The starting design was a nanobody (VHH) that met its target, the sulfur carrier protein ThiS from Bacillales, through CDR2 and CDR3.

Target sequence: MTLTINGVEKEIADTILTVEDLIHFFDWGHRVVIVEVNQTILTKDQHGSTTLRNGDQVEIVSFVGGG

Starting design: QVQLVESGGGPVEAGGSLRLSCAASGRSVDDYHFAWFRQAPGKEREFLSVLLRGYETYSIADSVKGRFTMSRDPAKITVYLQMNGLKPEDTAVYYCAAGKSTRISGLFSPEGYKDWGQGTQVTVSS

Backbone model:
């Protein structure tokens, strides 16, 4: 599927189903990350239950783990 | 709408520490993001840190990482900014802010915050 991630279109493997899968794909599972899907910030407990669809707009930032 | 009152500012020597407090009151304070900003004379408000609704940890600006930390008393509606290793460049009015932005861009800019305290002055002498 194709996602827009931080303003850039990217082809994402079919094994990536949820926002949590995407976080682990980028190796950010040990960081505090904030995810916005289609202009709405998700709570942390929504990462595992939010399914990604072709054409979704995802903004993701790492705060504390980046330093 | 949330009411915010900052405290804990004042004069401090370089290398010293201060702990700022922000007492929040109002309906549904658990539904808000809380942030610290500062404004030095002649400059725009600078983002320092944010504690997002639904998260137990905070984000902090790279410019103060390692020196400043943010926390919240889980038994009270109070957020804190612990400032260590203070420098004269840290001299500013420090503001607590509360907002409900659904956009990440609204977490890091003053426009994402509708409720503000009056600010507390921090003055770091050399």
């Amino acid at each position: 599927m194709t996602l827009t991630i931080n303003g850039v279109e990217k082809e994402i493997a079919d094994t990536i189903l949820t926002v949590e899968d995407l976080i682990h794909f980028f190796d950010w599972g040990h960081r505090v990350v904030i995810v916005e899907v289609n202009q709405t910030i998700l709570t942390k407990d929504q990462h595992g239950s939010t399914t990604l669809r072709n054409g979704d707009q995802v903004e993701i930032v790492s705060f504390v783990g980046g330093g | 709408q949330v009411q915010l009152v900052e405290s804990g500012g004042g004069p401090v020597e370089a290398g010293g520490s201060l702990r700022l407090s922000c007492a929040a009151s109002g309906r549904s304070v658990d539904d808000y993001h809380f942030a610290w900003f500062r404004q030095a004379p002649g400059k725009e408000r600078e983002f320092l840190s944010v504690l997002l609704r639904g998260y137990e940890t905070y984000s902090i600006a790279d410019s103060v990482k390692g020196r400043f930390t943010m926390s919240r008393d889980p038994a009270k509606i109070t957020v804190y900014l612990q400032m260590n290793g203070l420098k004269p460049e840290d001299t500013a009015v420090y503001y607590c802010a509360a907002g409900k932005s659904t956009r990440i861009s609204g977490l890091f800019s003053p426009e994402g915050y509708k409720d503000w305290g009056q600010g507390t002055q921090v003055t770091v002498s050399s």

Residues are numbered sequentially along each chain, not by an antibody scheme. In CDR3, I104 lay against target I34, E36, I41, E59 and V61, mostly strand residues, and its backbone hydrogen-bonded to E36. Beside it, binder R103 formed a salt bridge with target E36, T102 paired with the backbone of target I41, and L107 and F108 added hydrophobic contacts. In CDR2, Y55 rested against target T43 and K44, while L52, T57 and S59 met target I34, V32 and F63, respectively.

All structures and binding effects described here were computed, and none was tested experimentally. Each candidate was built from, and compared with, the best design so far, termed the incumbent.

## Candidate 1: Y55H and L107I

Pairing Y55H in CDR2 with L107I in CDR3 left predicted affinity essentially unchanged. Histidine lost the tyrosine's hydrogen bond to the target V33 backbone and only grazed the surface, while isoleucine preserved contact with target I34 and I41. The contacts did not explain why the loss cost so little. The starting design remained the incumbent.

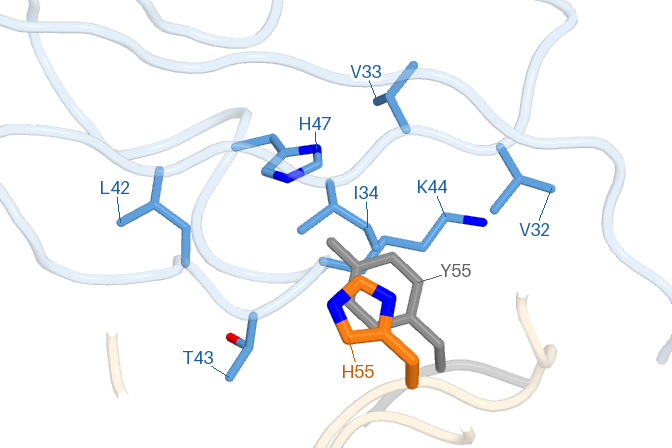
Y55H near target V32, V33, I34, L42, T43, K44 and H47, with the old side chain gray, the new one orange and target residues blue. Throughout, dashed lines are the polar contacts of just the one model drawn; the text follows the consensus of the predictions, so the two can differ.

## Candidate 2: I104N

The CDR3 substitution I104N was predicted to weaken binding greatly. Isoleucine had covered a patch including target I34, I41 and V61, whereas the variant could not be placed reliably. A polar amide probably suited these aliphatic side chains poorly, since burying it sacrifices hydrogen bonds to water.

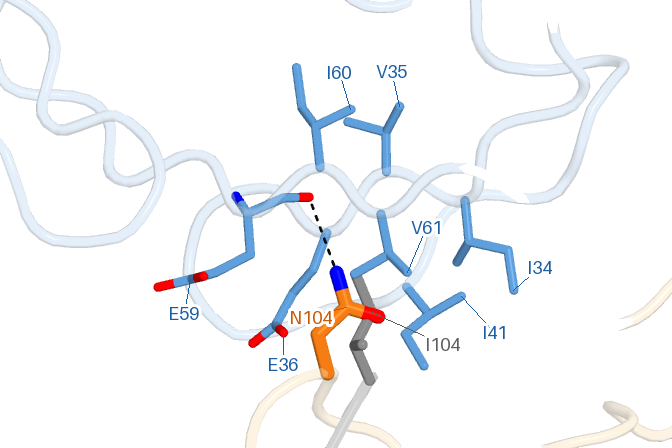
I104N among target I34, E36, I41, E59 and V61.

## Candidate 3: L52P

With L52P in CDR2, predicted affinity was higher, and this candidate became the incumbent. Proline contacted target I34 as leucine had, so the benefit may have come from its constraint on loop shape. In the new model, binder Y55 hydrogen-bonded to target H47 and the L42 backbone, binder Y58 reached target G66, and binder F108 no longer held target F63.

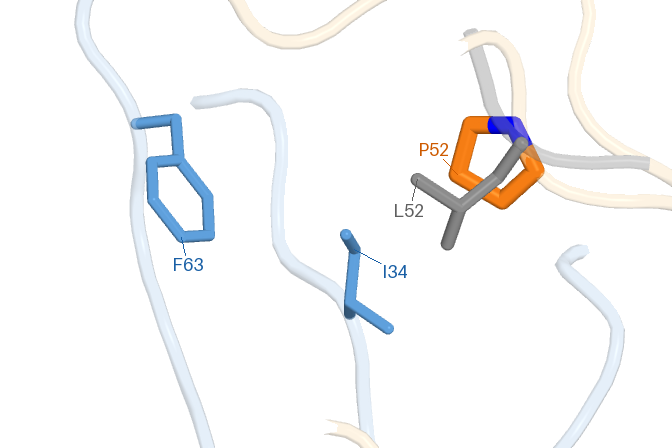
L52P beside target I34 and F63.

## Candidate 4: S101R and R103T

Together, the CDR3 substitutions S101R and R103T gave much lower predicted affinity. Binder S101 had only brushed target I41, but R103 had lain against target Q39 and formed the salt bridge with E36. No dependable binding arrangement emerged. Loss of the charge pair was a plausible cause, although the added bulk at position 101 could also have contributed.

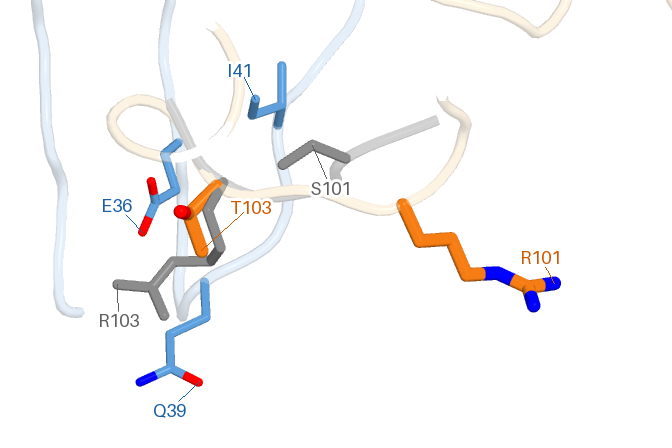
S101R and R103T with target E36, Q39 and I41.

## Candidate 5: R103K

The conservative CDR3 substitution R103K was predicted to weaken binding. Lysine kept contact with target Q39 but lost both the packing and the salt bridge with E36. Positive charge alone therefore seemed insufficient, perhaps because this carboxylate was better served by arginine's longer reach and flat guanidinium group.

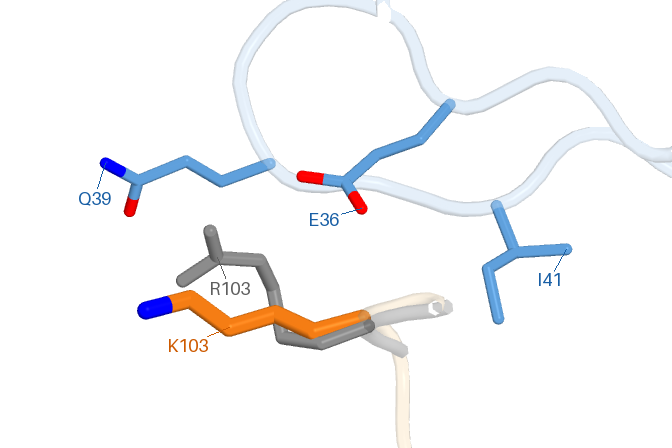
R103K near target E36, Q39 and I41.

## Candidate 6: Y58I and F108Y

Predicted affinity hardly moved with Y58I in CDR2 and F108Y in CDR3, and neither was retained. Isoleucine gave up the packing and hydrogen bond with target G66 and merely skimmed target F63. Neither aromatic residue at binder position 108 made a persistent contact, and binder L107 lost its contact with target I34. These losses appeared tolerable in this setting.

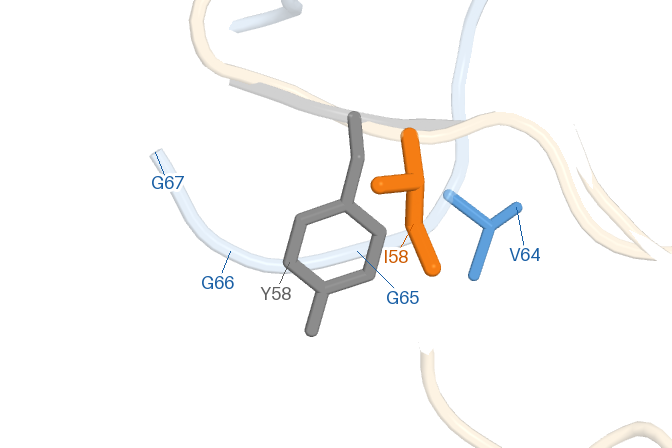
Y58I alongside target V64, G65, G66 and G67.

## Candidate 7: H33Y and Y55V

Combining H33Y in CDR1 with Y55V in CDR2 was predicted to weaken binding severely. Binder H33 had made only glancing contact with target I41, whereas Y55 had nestled against target I34, T43, K44 and H47. The variant's placement was uncertain. Valine lacks tyrosine's reach and hydroxyl group, a likely liability, but its effect could not be separated from that of H33Y.

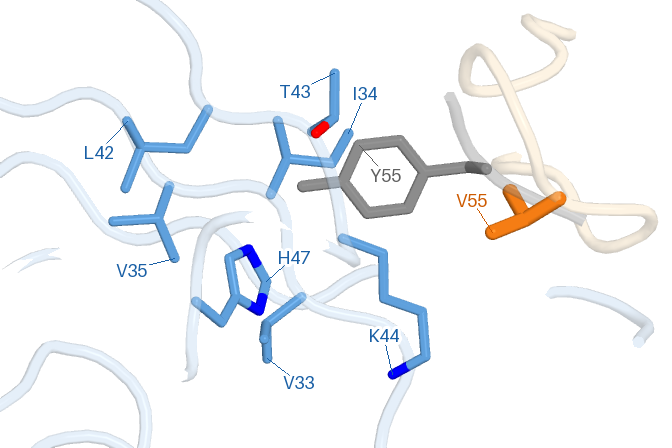
Y55V, laid onto the earlier design's pose, near target I34, L42, T43, K44 and H47.

## Candidate 8: Y55R

Predicted affinity was lower for Y55R alone. The tyrosine's packing and its hydrogen bonds to target H47 and the L42 backbone gave way to a poorly defined complex. Arginine is long and can donate hydrogen bonds, so the result suggested a preference for an aromatic ring, consistent with the earlier tolerance of histidine.

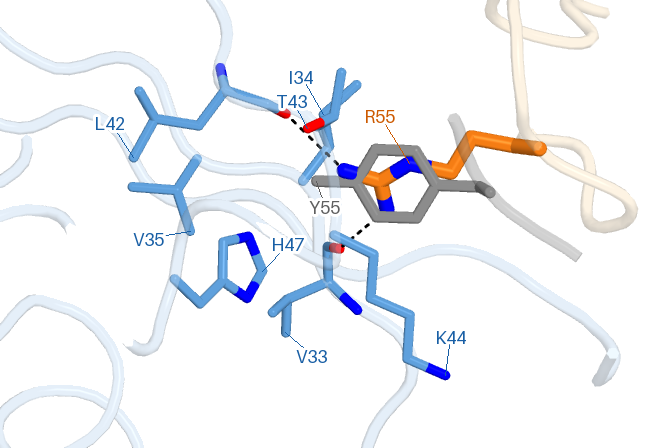
Y55R with target I34, L42, T43, K44 and H47.

## Candidate 9: Y55G and F108L

The candidate carrying Y55G in CDR2 and F108L in CDR3 had far lower predicted affinity. It could not be positioned with confidence. Glycine removed the ring that had lain against target T43, K44 and H47 and may have loosened the loop. Because binder F108 had lacked a stable contact, Y55G was the likelier cause, though it was not isolated.

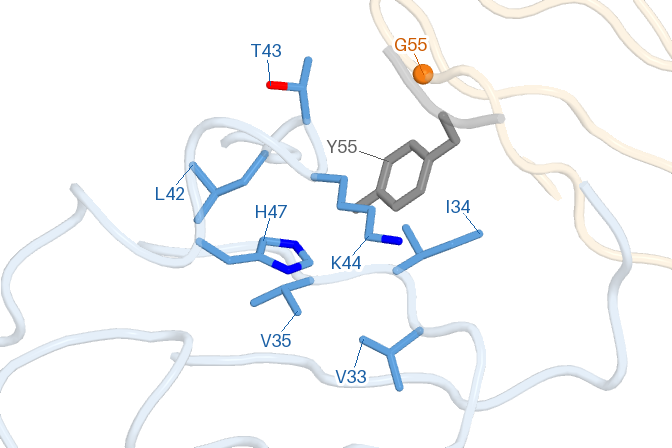
Y55G facing target I34, L42, T43, K44 and H47.

## Candidate 10: Y58E and I104W

Y58E in CDR2 and I104W in CDR3 were jointly predicted to weaken binding sharply, and no reliable arrangement was found. Tryptophan, although hydrophobic, may have been too large for isoleucine's place among target I34, I41 and V61. Glutamate also introduced a charge where tyrosine had met target G66, so either substitution could have contributed.

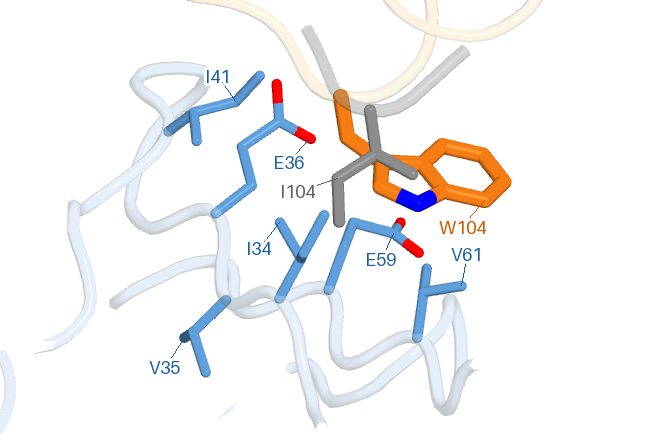
I104W among target I34, E36, I41, E59 and V61.

## Candidate 11: T57V and Y58P

The adjacent CDR2 substitutions T57V and Y58P made little difference to predicted affinity, and the incumbent stood. Valine kept threonine's contact with target V32 and added target F63, while proline lost the tyrosine's interactions with target G66. The gain and the loss may have offset each other.

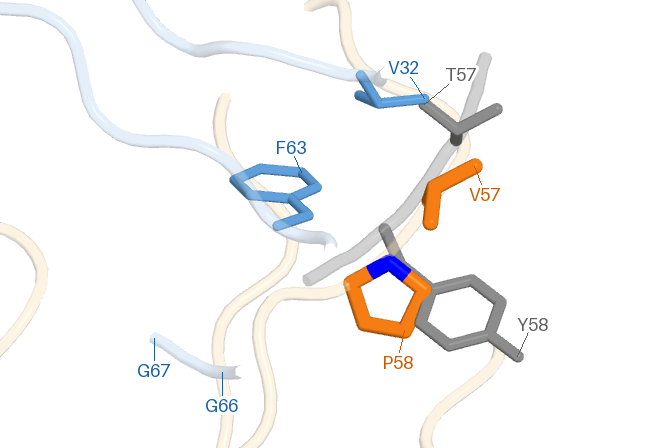
T57V and Y58P near target V32, F63, G66 and G67.

## Candidate 12: R103N

With R103N in CDR3, predicted affinity was much lower. Arginine had engaged target E36 and Q39, but the variant had no well-defined position. Asparagine is short and neutral and cannot form the salt bridge. Its penalty exceeded that of lysine, suggesting that length and charge were of some value even without arginine's geometry.

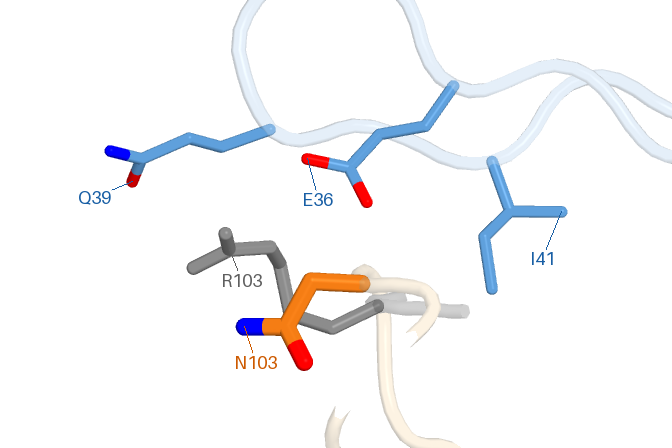
R103N beside target E36, Q39 and I41.

## Candidate 13: T57N and Y58W

Introducing T57N and Y58W into CDR2 was predicted to strengthen binding, and both joined L52P in the incumbent. Asparagine retained contact with target V32, added F63 and G67, and hydrogen-bonded to the G67 backbone. Tryptophan lost tyrosine's hydrogen bond to target G66 but lay across both G66 and G67. Binder framework residue I60 also gained a backbone pairing with target V64 and contact with G65.

Glycines leave their backbone accessible to flat rings and polar groups, which may explain why this pair suited the target's C-terminal tail. Neither substitution could be credited alone.

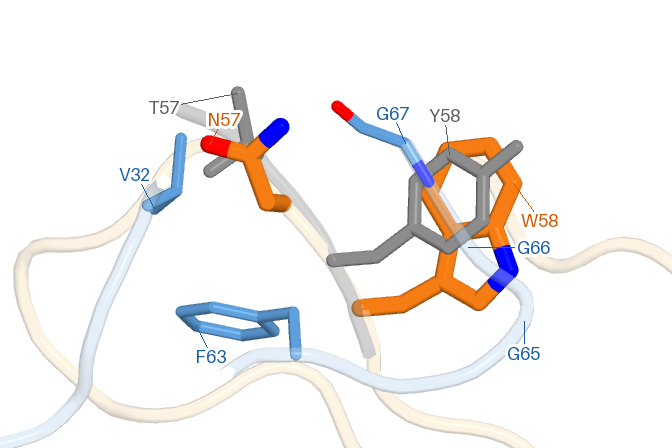
T57N and Y58W with target V32, F63, G65, G66 and G67.

## Candidate 14: S105W and F108Y

Predicted affinity was higher with S105W and F108Y in CDR3, and both were carried forward. Binder position 105 made no lasting contact before or after, and Y108 only brushed target I34, so direct contacts did not explain the gain. Elsewhere, binder Y55 reached target V32, and W58 formed a backbone-to-backbone hydrogen bond with target G67, hinting at an indirect adjustment of the fit.

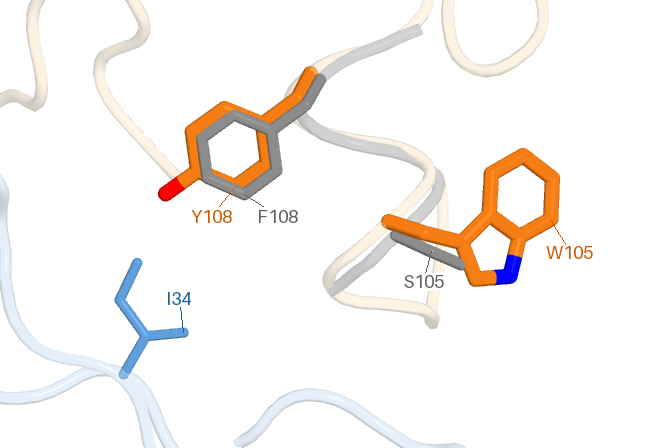
S105W and F108Y with target I34.

## Candidate 15: K100T

The CDR3 substitution K100T was predicted to leave binding about the same and was not adopted. Neither lysine nor threonine engaged the target consistently, so the charge at this position seemed to matter little.

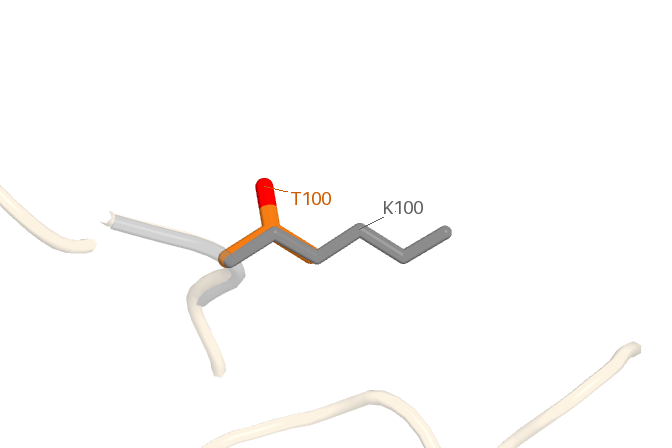
K100T, with no target residue close enough to be drawn.

## Candidate 16: N57S and W58Y

In CDR2, N57S and the reversion W58Y lowered predicted affinity. Serine kept the hydrogen bond to target G67 and the contacts with V32 and F63, but no longer packed against G67. Tyrosine reproduced tryptophan's contacts, and binder I60 gained contact with target G66. These modest changes explained the result only partly, although smaller side chains may have covered the tail less fully.

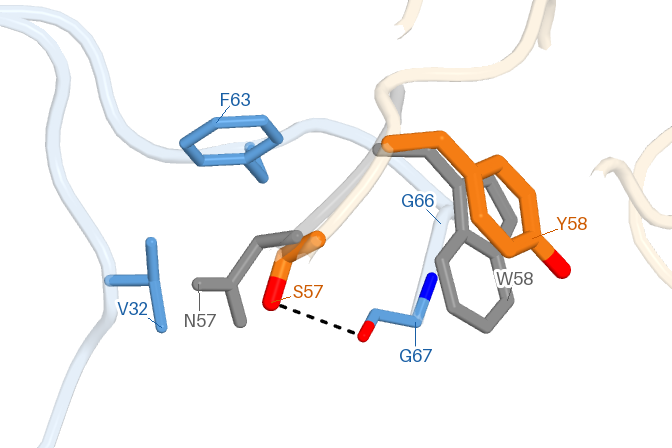
N57S and W58Y near target V32, F63, G66 and G67.

## Candidate 17: I104R and L107I

The CDR3 pair I104R and L107I was predicted to weaken binding greatly. Both original residues had contacted target I34 and I41, and the variant could not be reliably positioned. Since L107I had been tolerated in candidate 1, arginine was the more probable cause, bringing a long, charged side chain to a patch that was largely nonpolar despite target E36 and E59.

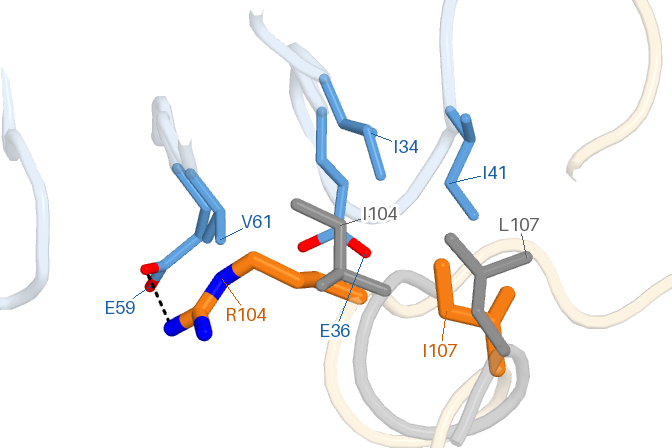
I104R and L107I among target I34, E36, I41, E59 and V61.

## The final design and the preferences of ThiS

The best design was candidate 14, which carried L52P, T57N, Y58W, S105W and F108Y. Its predicted affinity was far higher than that of the starting design, and its interface was modeled with moderate confidence.

Final design: QVQLVESGGGPVEAGGSLRLSCAASGRSVDDYHFAWFRQAPGKEREFLSVLPRGYENWSIADSVKGRFTMSRDPAKITVYLQMNGLKPEDTAVYYCAAGKSTRIWGLYSPEGYKDWGQGTQVTVSS

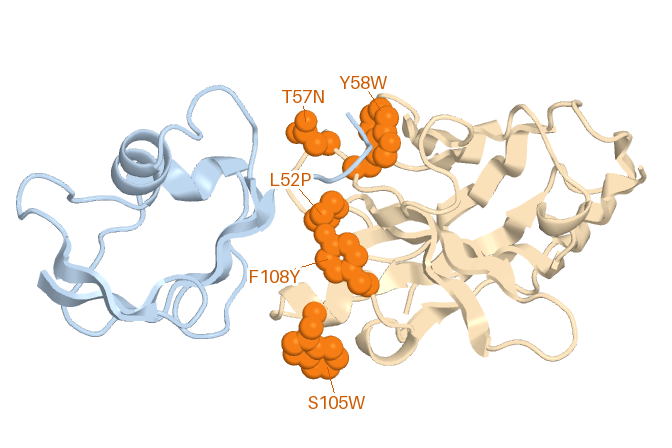
The final complex, with the target pale blue, the binder pale orange and side chains that differ from the start shown as orange spheres.

The predictions favored an interface carried by binder positions 55, 103 and 104. Position 104 was best served by isoleucine, a compact hydrophobic side chain over target I34, I41 and V61, with aliphatic L107 alongside. Position 103 called for arginine opposite target E36, and position 55 for an aromatic ring beside target T43, K44 and H47, where tyrosine also supplied hydrogen bonds. Further predicted gains came from proline at 52, from asparagine and tryptophan together at 57 and 58 along the target's glycine tail, and, for less clear reasons, from tryptophan at 105 with tyrosine at 108.

The predictions argued against polar, charged or oversized side chains at 104, against shorter ones at 103, including lysine, and against small or nonaromatic residues at 55, although several of these were examined only alongside a second substitution.